# Nanobody design against a PepSY domain-containing protein

A lysine flanked by aspartates and glutamates marked the binding site on the target, a PepSY domain-containing protein from Pseudomonadota. The site lay mostly on β-strands, and the binder was a nanobody (VHH). All structures and binding effects described here were predicted by computation, and none was measured in a laboratory.

Target sequence: MHKTKTLLLTGILSLFSTAAFASPVPSEIYKPIGARTVKAHHQGSGEFEYEADLPSKRISIPSLAEKVIAYARSHGFQIVESKIKHDDADLKFKRGNQELDVSIEDKGHRIEYKADLDLDNH

Starting nanobody: QVQLVESGGGLVQPGGSLRLSCAASGFDLRFFQMIWVRQAPGKGPEWIAYIRRGRSVIRDDSTKGRFTISRDNAKNTLYLQMTSLKPEDTALYYCARANHLRGKIDYRGPGTQVTVSS

This is the structural model for those sequences.
């Protein structure tokens, strides 16, 4: 939708005007191959939000979820909860007091990939 | 099996205070966003307070600072501290586990009744 993309671009330009404060996506977050980044920003102490879109039919939701699980485990995360369906997945991991959440959803025309990494040591 | 069980409701005078509890089982409360929702007779549900993972205490702005949500991770229990209660606070109060990334509720409890009357 042109209006939605225009609003996102306007918001992205404003954030990029202060790019000296932007952070790269943490290595703990799996970035699907061919994904287009929609949101990537640091918020709060240790929390990072990442959102990206993939073309539909590029990869099945269960296959993408399996790649996310393998990647998270290779970074020392353990599964807290895993719900995988053909059209969506919700994954929650922990590494000590650190947390990683991943949500994958088939929107029909694209796959929406969201991750939230909390490195706060509570 | 995920379960949420509320307690601490009851009859209270206007201006009084009440502390609601929500005991969680089948999951570790600290890794999830939790919310308190209330539903008055004949009305839709009202989202009144939430607490993000990694936070211990939040004051809810929807009640102008009268309600405070908190949790005790060691007891796997969520709390709602309610003060300056008014008759319009009369409702069934229930806790829920939210899916933060999707903006929806995964699970909820049966609720505990709060009645504020003179």
């Amino acid at each position: 939708m042109h209006k939605t993309k225009t609003l996102l671009l306007t918001g992205i330009l404003s954030l990029f005007s202060t790019a000296a404060f932007a952070s790269p996506v943490p290595s703990e977050i799996y970035k699907p191959i061919g994904a287009r980044t929609v949101k990537a920003h640091h918020q709060g102490s240790g929390e990072f939000e990442y959102e990206a879109d993939l073309p539909s039919k590029r990869i099945s939701i269960p296959s993408l979820a399996e790649k996310v699980i393998a990647y998270a485990r290779s970074h020392g995360f353990q599964i807290v909860e895993s719900k995988i369906k053909h059209d969506d997945a919700d994954l929650k991991f922990k590494r000590g007091n650190q947390e990683l959440d991943v949500s994958i959803e088939d929107k029909g025309h694209r796959i929406e990939y969201k991750a939230d990494l909390d490195l706060d040591n509570h | 099996q995920v379960q949420l069980v509320e307690s601490g409701g009851g009859l209270v005078q206007p201006g009084g205070s009440l502390r609601l509890s929500c005991a969680a089982s089948g999951f570790d409360l600290r890794f999830f966003q939790m919310i308190w929702v209330r539903q008055a007779p004949g009305k839709g549900p009202e989202w009144i307070a939430y607490i993000r993972r990694g936070r211990s205490v939040i004051r809810d702005d929807s009640t102008k600072g009268r309600f405070t949500i908190s949790r005790d991770n060691a007891k796997n229990t969520l709390y709602l501290q309610m003060t300056s209660l008014k008759p319009e606070d009369t409702a069934l109060y229930y806790c829920a586990r939210a899916n933060h990334l999707r903006g929806k509720i995964d699970y909820r409890g049966p609720g505990t009744q709060v009645t504020v009357s003179s």

Numbering ran sequentially along each chain rather than by an antibody scheme, making that lysine target Lys92. Each candidate was built on and compared with the reference, meaning the best design so far, initially the starting nanobody.

1. Asn99Pro, in CDR3, was predicted to be very harmful. The asparagine had hydrogen-bonded to target Asp90, and the candidate could not be placed reliably on the target. Proline cannot donate that bond and restricts the backbone, either of which may have mattered.

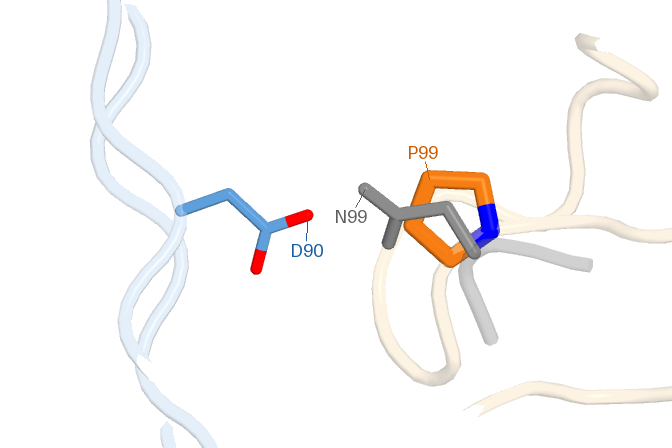
Asn99Pro beside target Asp90, with the old side chain in gray, the new one in orange and the target in blue. In every panel, a dashed line is a polar contact in that particular model; the text counts only contacts that most of the models share.

2. Arg53Lys, in CDR2, was predicted to be harmless but brought no gain, so arginine stayed. It had formed salt bridges with target Glu99, Asp101 and Asp116 while lying near the like charge of Lys92. Lysine kept only the packing and bridge with Glu99. Relief from repulsion may have offset the lost bridges.

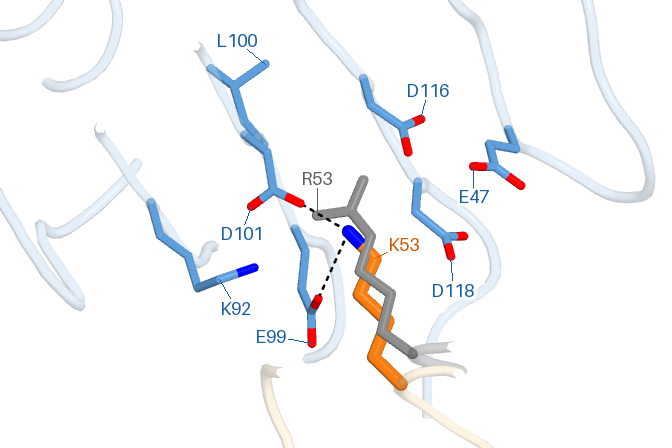
Arg53Lys among target residues including Lys92, Glu99, Asp101 and Asp116.

3. At the base of CDR3, Arg97Lys also came out as harmless in the prediction, leaving the reference unchanged. Lysine preserved both the salt bridge to target Glu81 and the proximity to Lys83, suggesting that either cation could serve. Binder Arg53 gained contacts with target Glu47 and Asp118, without net benefit.

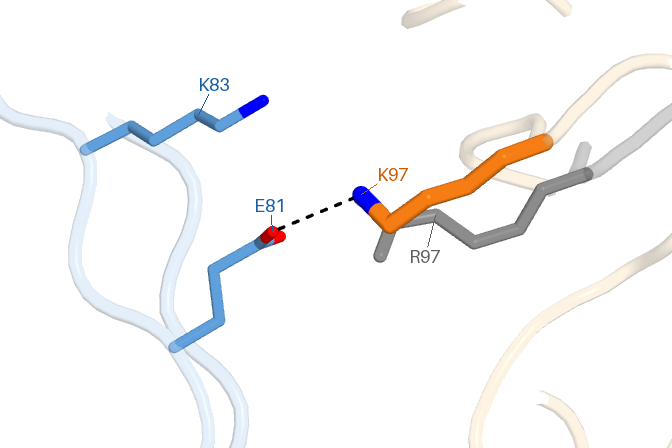
Arg97Lys with target Glu81 and Lys83.

4. The prediction for Arg97Leu was very harmful. Leucine could not replace the salt bridge to target Glu81, and no dependable complex emerged. Since lysine had been tolerated, a long, positively charged side chain appeared to be the requirement.

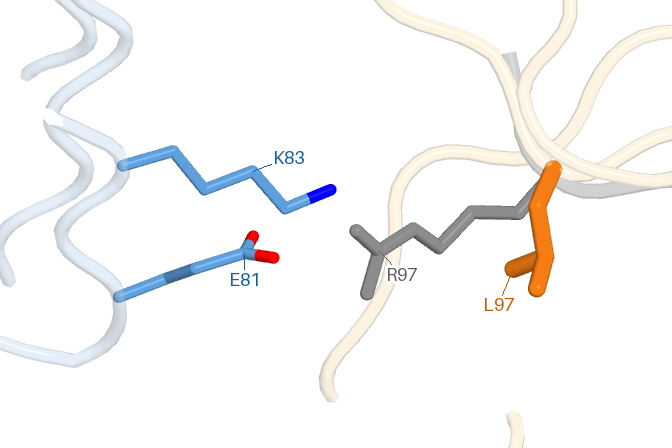
Arg97Leu with target Glu81 and Lys83.

5. Phe31Lys, in CDR1, was predicted to be severely harmful. The ring had rested against target Val80, Lys92, Lys94 and Glu99, with a backbone hydrogen bond to Lys92. The candidate's placement was uncertain, but it probably suffered from losing a broad nonpolar surface and bringing positive charge near the target's lysines.

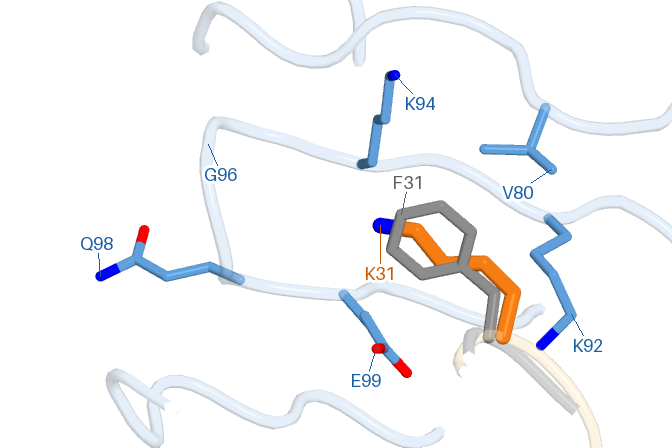
Phe31Lys overlaid on the reference pose, near target Val80, Lys92, Lys94 and Glu99.

6. In CDR3, Leu101Lys was modelled as very harmful. Leucine had lain across target Asp101, Val102, Ser103 and Lys114, making a backbone hydrogen bond to the last. Lysine yielded no trustworthy arrangement. Despite the nearby acid, this spot seemed to favor compact nonpolar packing.

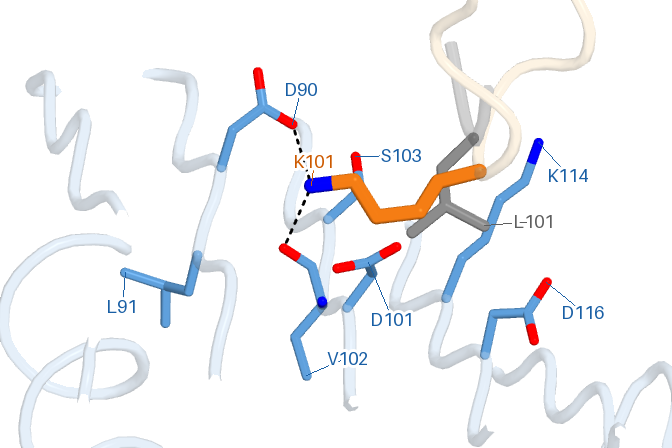
Leu101Lys with target Asp101, Val102, Ser103 and Lys114.

7. Leu101Tyr was likewise predicted to be very harmful. Leucine's fit against the target strands gave way to an unresolved binding mode. A larger, flat side chain with a hydroxyl was no substitute, suggesting that shape mattered along with hydrophobicity.

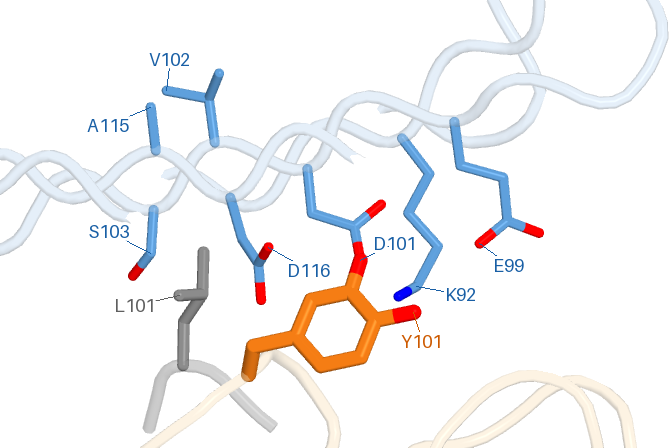
Leu101Tyr near target Asp101, Val102, Ser103 and Asp116.

8. Arg53Val, Leu101Tyr and Arg102His together were predicted to be severely harmful. They removed the arginine that bridged to target Glu99, Asp101 and Asp116, and the one that bridged to Asp90 and Glu105. New contacts could not be assigned reliably. The tyrosine had already been damaging alone, so the cost of the other replacements remained unknown.

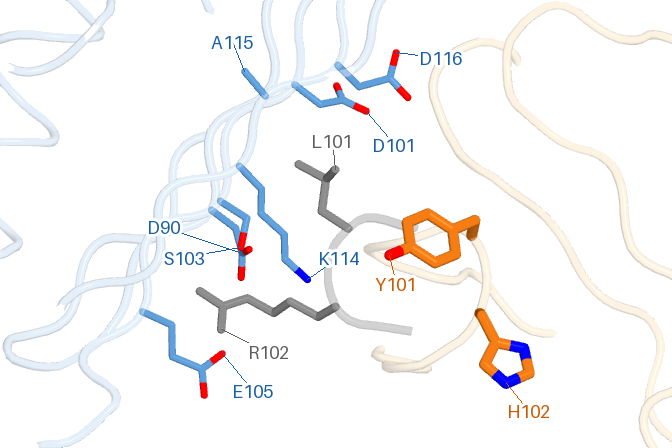
Leu101Tyr and Arg102His overlaid on the reference pose, near target Asp90, Asp101, Ser103 and Glu105.

9. Arg52Ser, in CDR2, was computed to be harmless, though it was not adopted. Arginine had only grazed target Glu47, and serine made no lasting contact. Neighboring binder Arg53 picked up a salt bridge to Glu47, which may have covered any small loss.

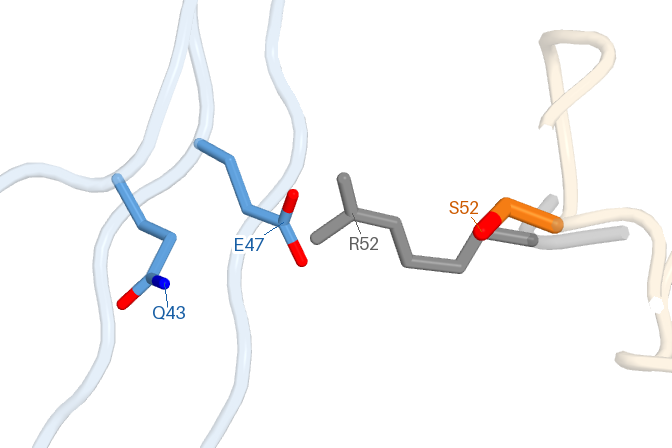
Arg52Ser with target Gln43 and Glu47.

10. Arg97Phe gave a very harmful prediction. The charge that paired with target Glu81 was gone, and the nanobody found no convincing position. An aromatic ring thus failed as leucine had, strengthening the case for a cation here.

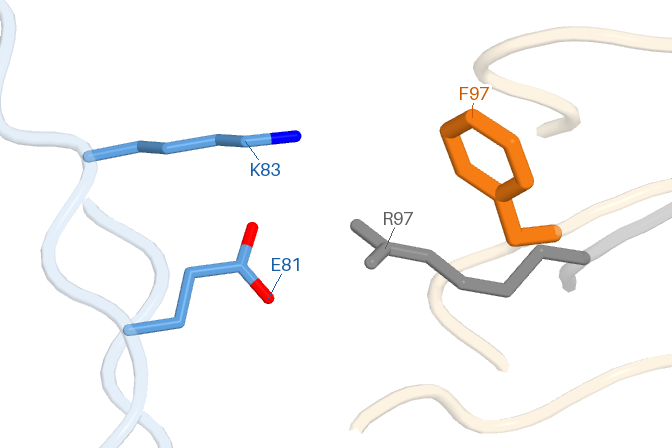
Arg97Phe with target Glu81 and Lys83.

11. Arg102Lys, in CDR3, was predicted to be helpful, and this candidate became the reference. Arginine had bridged to target Asp90 and Glu105 and hydrogen-bonded to the backbones of Ala89 and Ile104. In a shifted pose, lysine bridged to Asp88 and Asp90, kept the Ala89 bond, added one to Ser103, and lay against Ser103 and Glu105. Its smaller charged tip may have fitted the aspartate pair better.

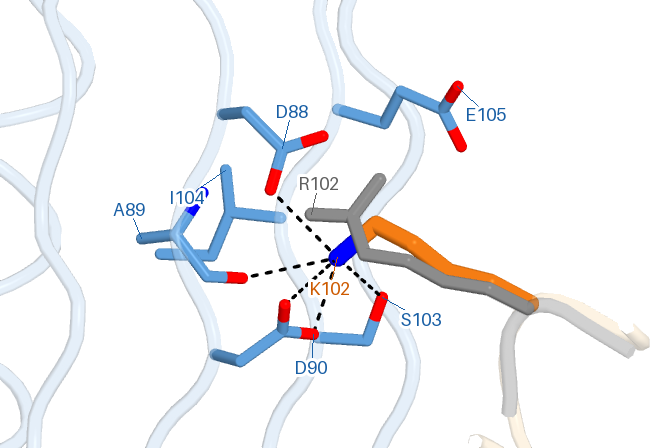
Arg102Lys with target Asp88, Ala89, Asp90, Ser103, Ile104 and Glu105.

12. Tyr50Asp, in CDR2, was modelled as helpful and was carried forward. Neither residue touched the target consistently, so direct contacts did not explain the gain. As the nanobody moved, its Arg53 gained packing and a salt bridge with target Asp118, while its Lys102 settled against target Asp90 and lost the Ser103 hydrogen bond. The benefit was presumably indirect.

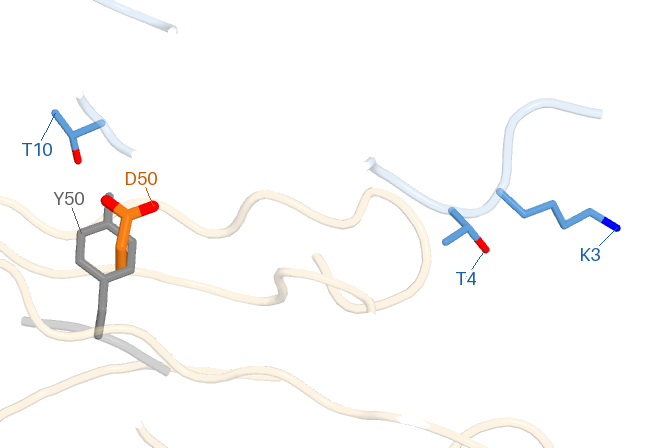
Tyr50Asp with target Lys3, Thr4 and Thr10.

13. The combination of Asp50Asn in CDR2 with Ala98Leu and Gly103Phe in CDR3 was predicted to be harmful and was dropped. None of these positions engaged the target steadily before or after. The pose changed, and binder Arg53 stopped packing against target Asp118. Added bulk or lost charge could have been responsible, but no replacement was isolated.

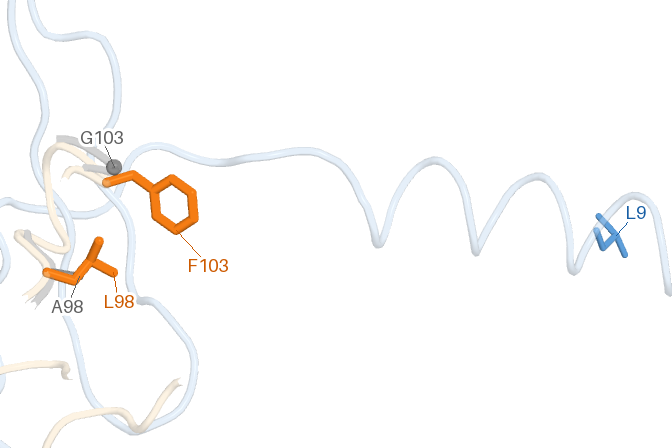
Gly103Phe and Ala98Leu with target Leu9.

14. Arg59Asp, in CDR2, was harmless by prediction, and the reference stood. The pose moved, but neither side chain held a contact with the target, which probably explained why even a charge reversal made little difference.

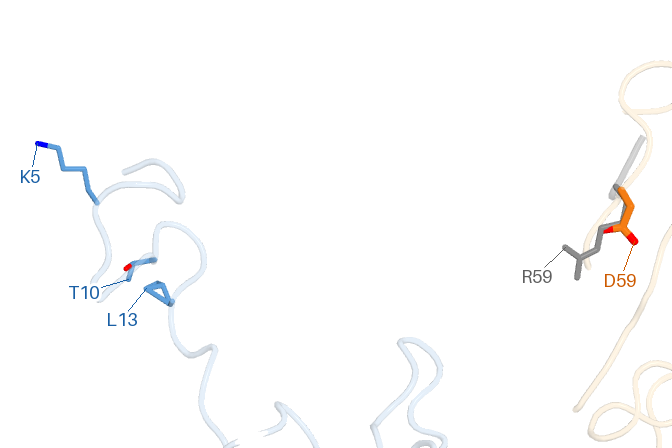
Arg59Asp with target Lys5, Thr10 and Leu13.

15. Leu101Gly was predicted to be very harmful. Glycine retained none of leucine's contacts with target Asp101, Val102, Ser103 and Lys114. In the altered pose, binder Phe31 lost its packing against target Lys92, and binder Lys102 against Ser103. New salt bridges to target Asp101 and Lys83 did not compensate. With lysine and tyrosine also failing, leucine looked like a closely fitted anchor.

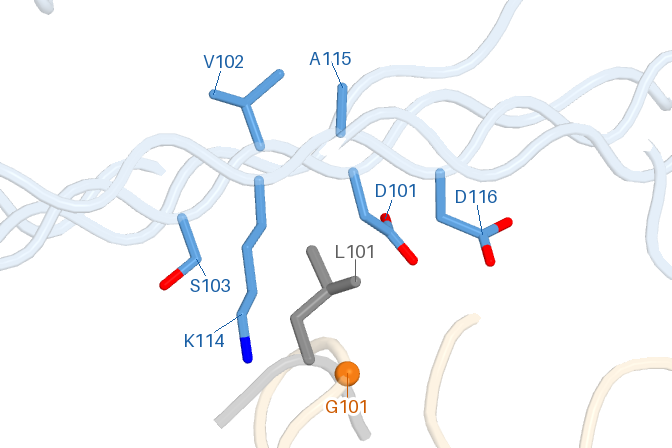
Leu101Gly with target Asp101, Val102, Ser103 and Lys114.

16. In CDR1, Gln33Asn was computed to be harmful. Neither amide had a stable target partner, yet the nanobody shifted. Its Arg53 and Lys102 lost packing against target Asp118 and Asp90, respectively, although its Tyr107 gained a hydrogen bond to target Lys83. The longer glutamine may have helped support the binding loops.

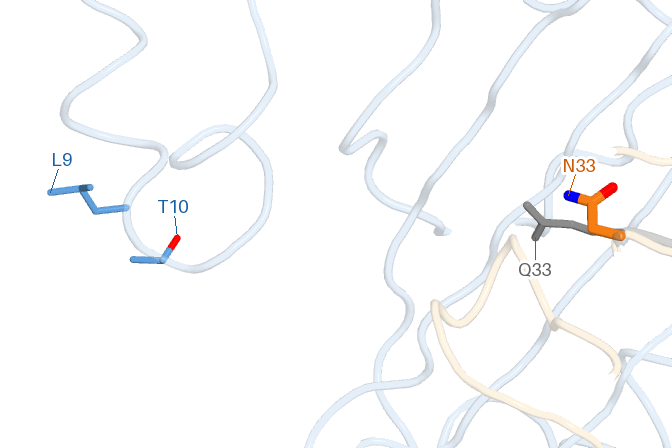
Gln33Asn with target Leu9 and Thr10.

17. Ile35Val in CDR1, with Asn99Tyr and Lys102Val in CDR3, was predicted to be severely harmful. Position 35 stayed out of contact. Tyrosine traded the hydrogen bond to target Asp90 for one to Glu81 and leaned on Lys83, Asp90 and Lys92. Valine gave up the bridges to target Asp88 and Asp90 and only brushed the surface. That loss was a plausible cause, though the replacements were not separated.

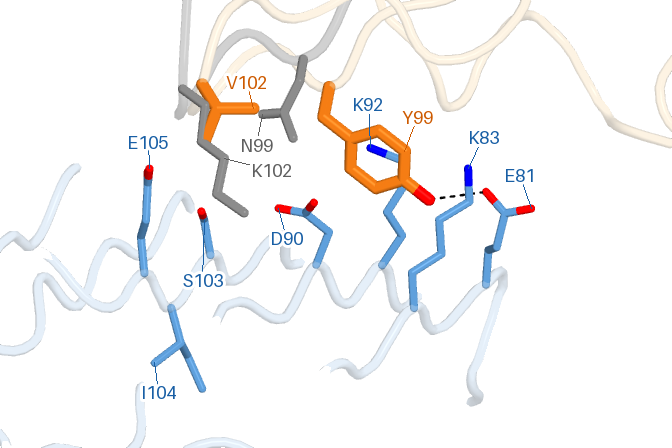
Lys102Val and Asn99Tyr with target Glu81, Lys83, Asp90, Lys92 and Glu105.

18. Phe31Trp in CDR1, with Gly54Lys and Ser56Ala in CDR2, was predicted to be helpful, and all three entered the reference. Tryptophan kept the packing against target Val80 and Lys94 and the backbone bond to Lys92, while its ring met Asn97 and Glu99 instead of Lys92. Lys54 bridged to target Asp120, where glycine had made no steady contact, and position 56 remained unengaged. With the accompanying shift, binder Phe32 reached target Val80 and binder Tyr107 bonded to target Lys83. This candidate alone could not apportion credit.

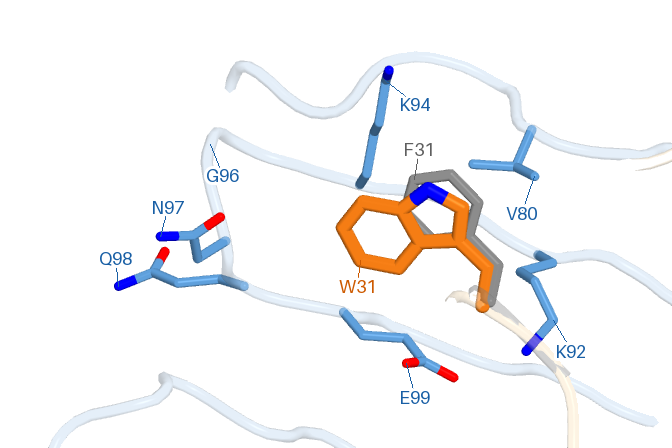
Phe31Trp with target Val80, Lys92, Lys94, Asn97 and Glu99.

19. The reversal Trp31Phe was predicted to be harmful, so tryptophan stayed. Phenylalanine regained packing against target Lys92 but lost Asn97, and binder Asp106 came near the like charge of target Asp90. This isolated a contribution from tryptophan, probably through its wider reach, while leaving the value of binder Lys54 and Ala56 unsettled.

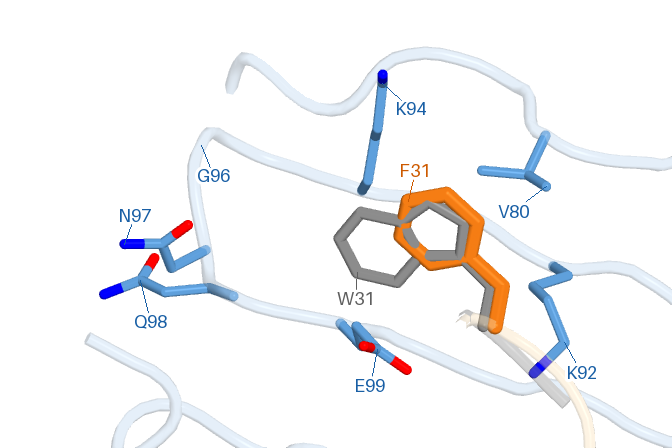
Trp31Phe with target Val80, Lys92, Lys94, Asn97 and Glu99.

The best design overall was candidate 18, carrying Phe31Trp, Tyr50Asp, Gly54Lys, Ser56Ala and Arg102Lys. It was predicted to be far better than the start, and its interface was modelled with confidence.

Final nanobody: QVQLVESGGGLVQPGGSLRLSCAASGFDLRWFQMIWVRQAPGKGPEWIADIRRKRAVIRDDSTKGRFTISRDNAKNTLYLQMTSLKPEDTALYYCARANHLKGKIDYRGPGTQVTVSS

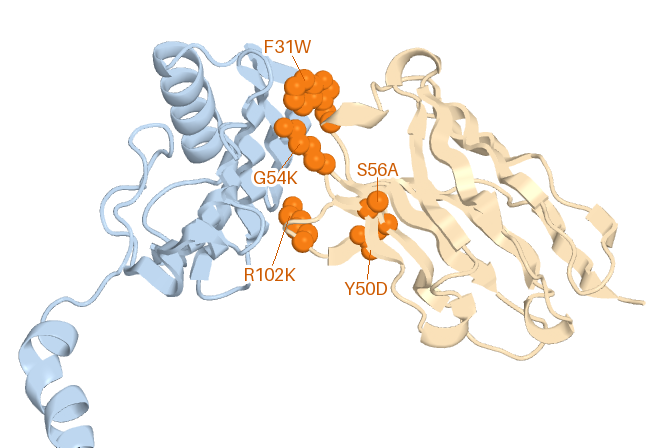
The final complex, with the target in pale blue, the nanobody in pale orange and side chains differing from the start as orange spheres.

The predictions favored a binder that combined fitted nonpolar anchors with positive charges facing the target's acids. The anchors were a large aromatic at binder position 31, preferably tryptophan, against target Val80 and Lys94, and leucine at 101 across target Asp101 to Ser103 and Lys114. Lysine was preferred at binder position 102, facing target Asp88 and Asp90. Either arginine or lysine served at binder position 97, facing target Glu81, and at 53, facing target Glu99. Binder Asn99 was best retained as a hydrogen-bond partner for target Asp90, and binder Asp50 and Gln33 were favored despite lacking steady contacts.

The predictions argued against uncharged hydrophobic residues at binder position 97, lysine at either anchor, tyrosine or glycine at 101, and proline at 99. Even on this acidic surface, positive charge was no substitute for the anchors' packing.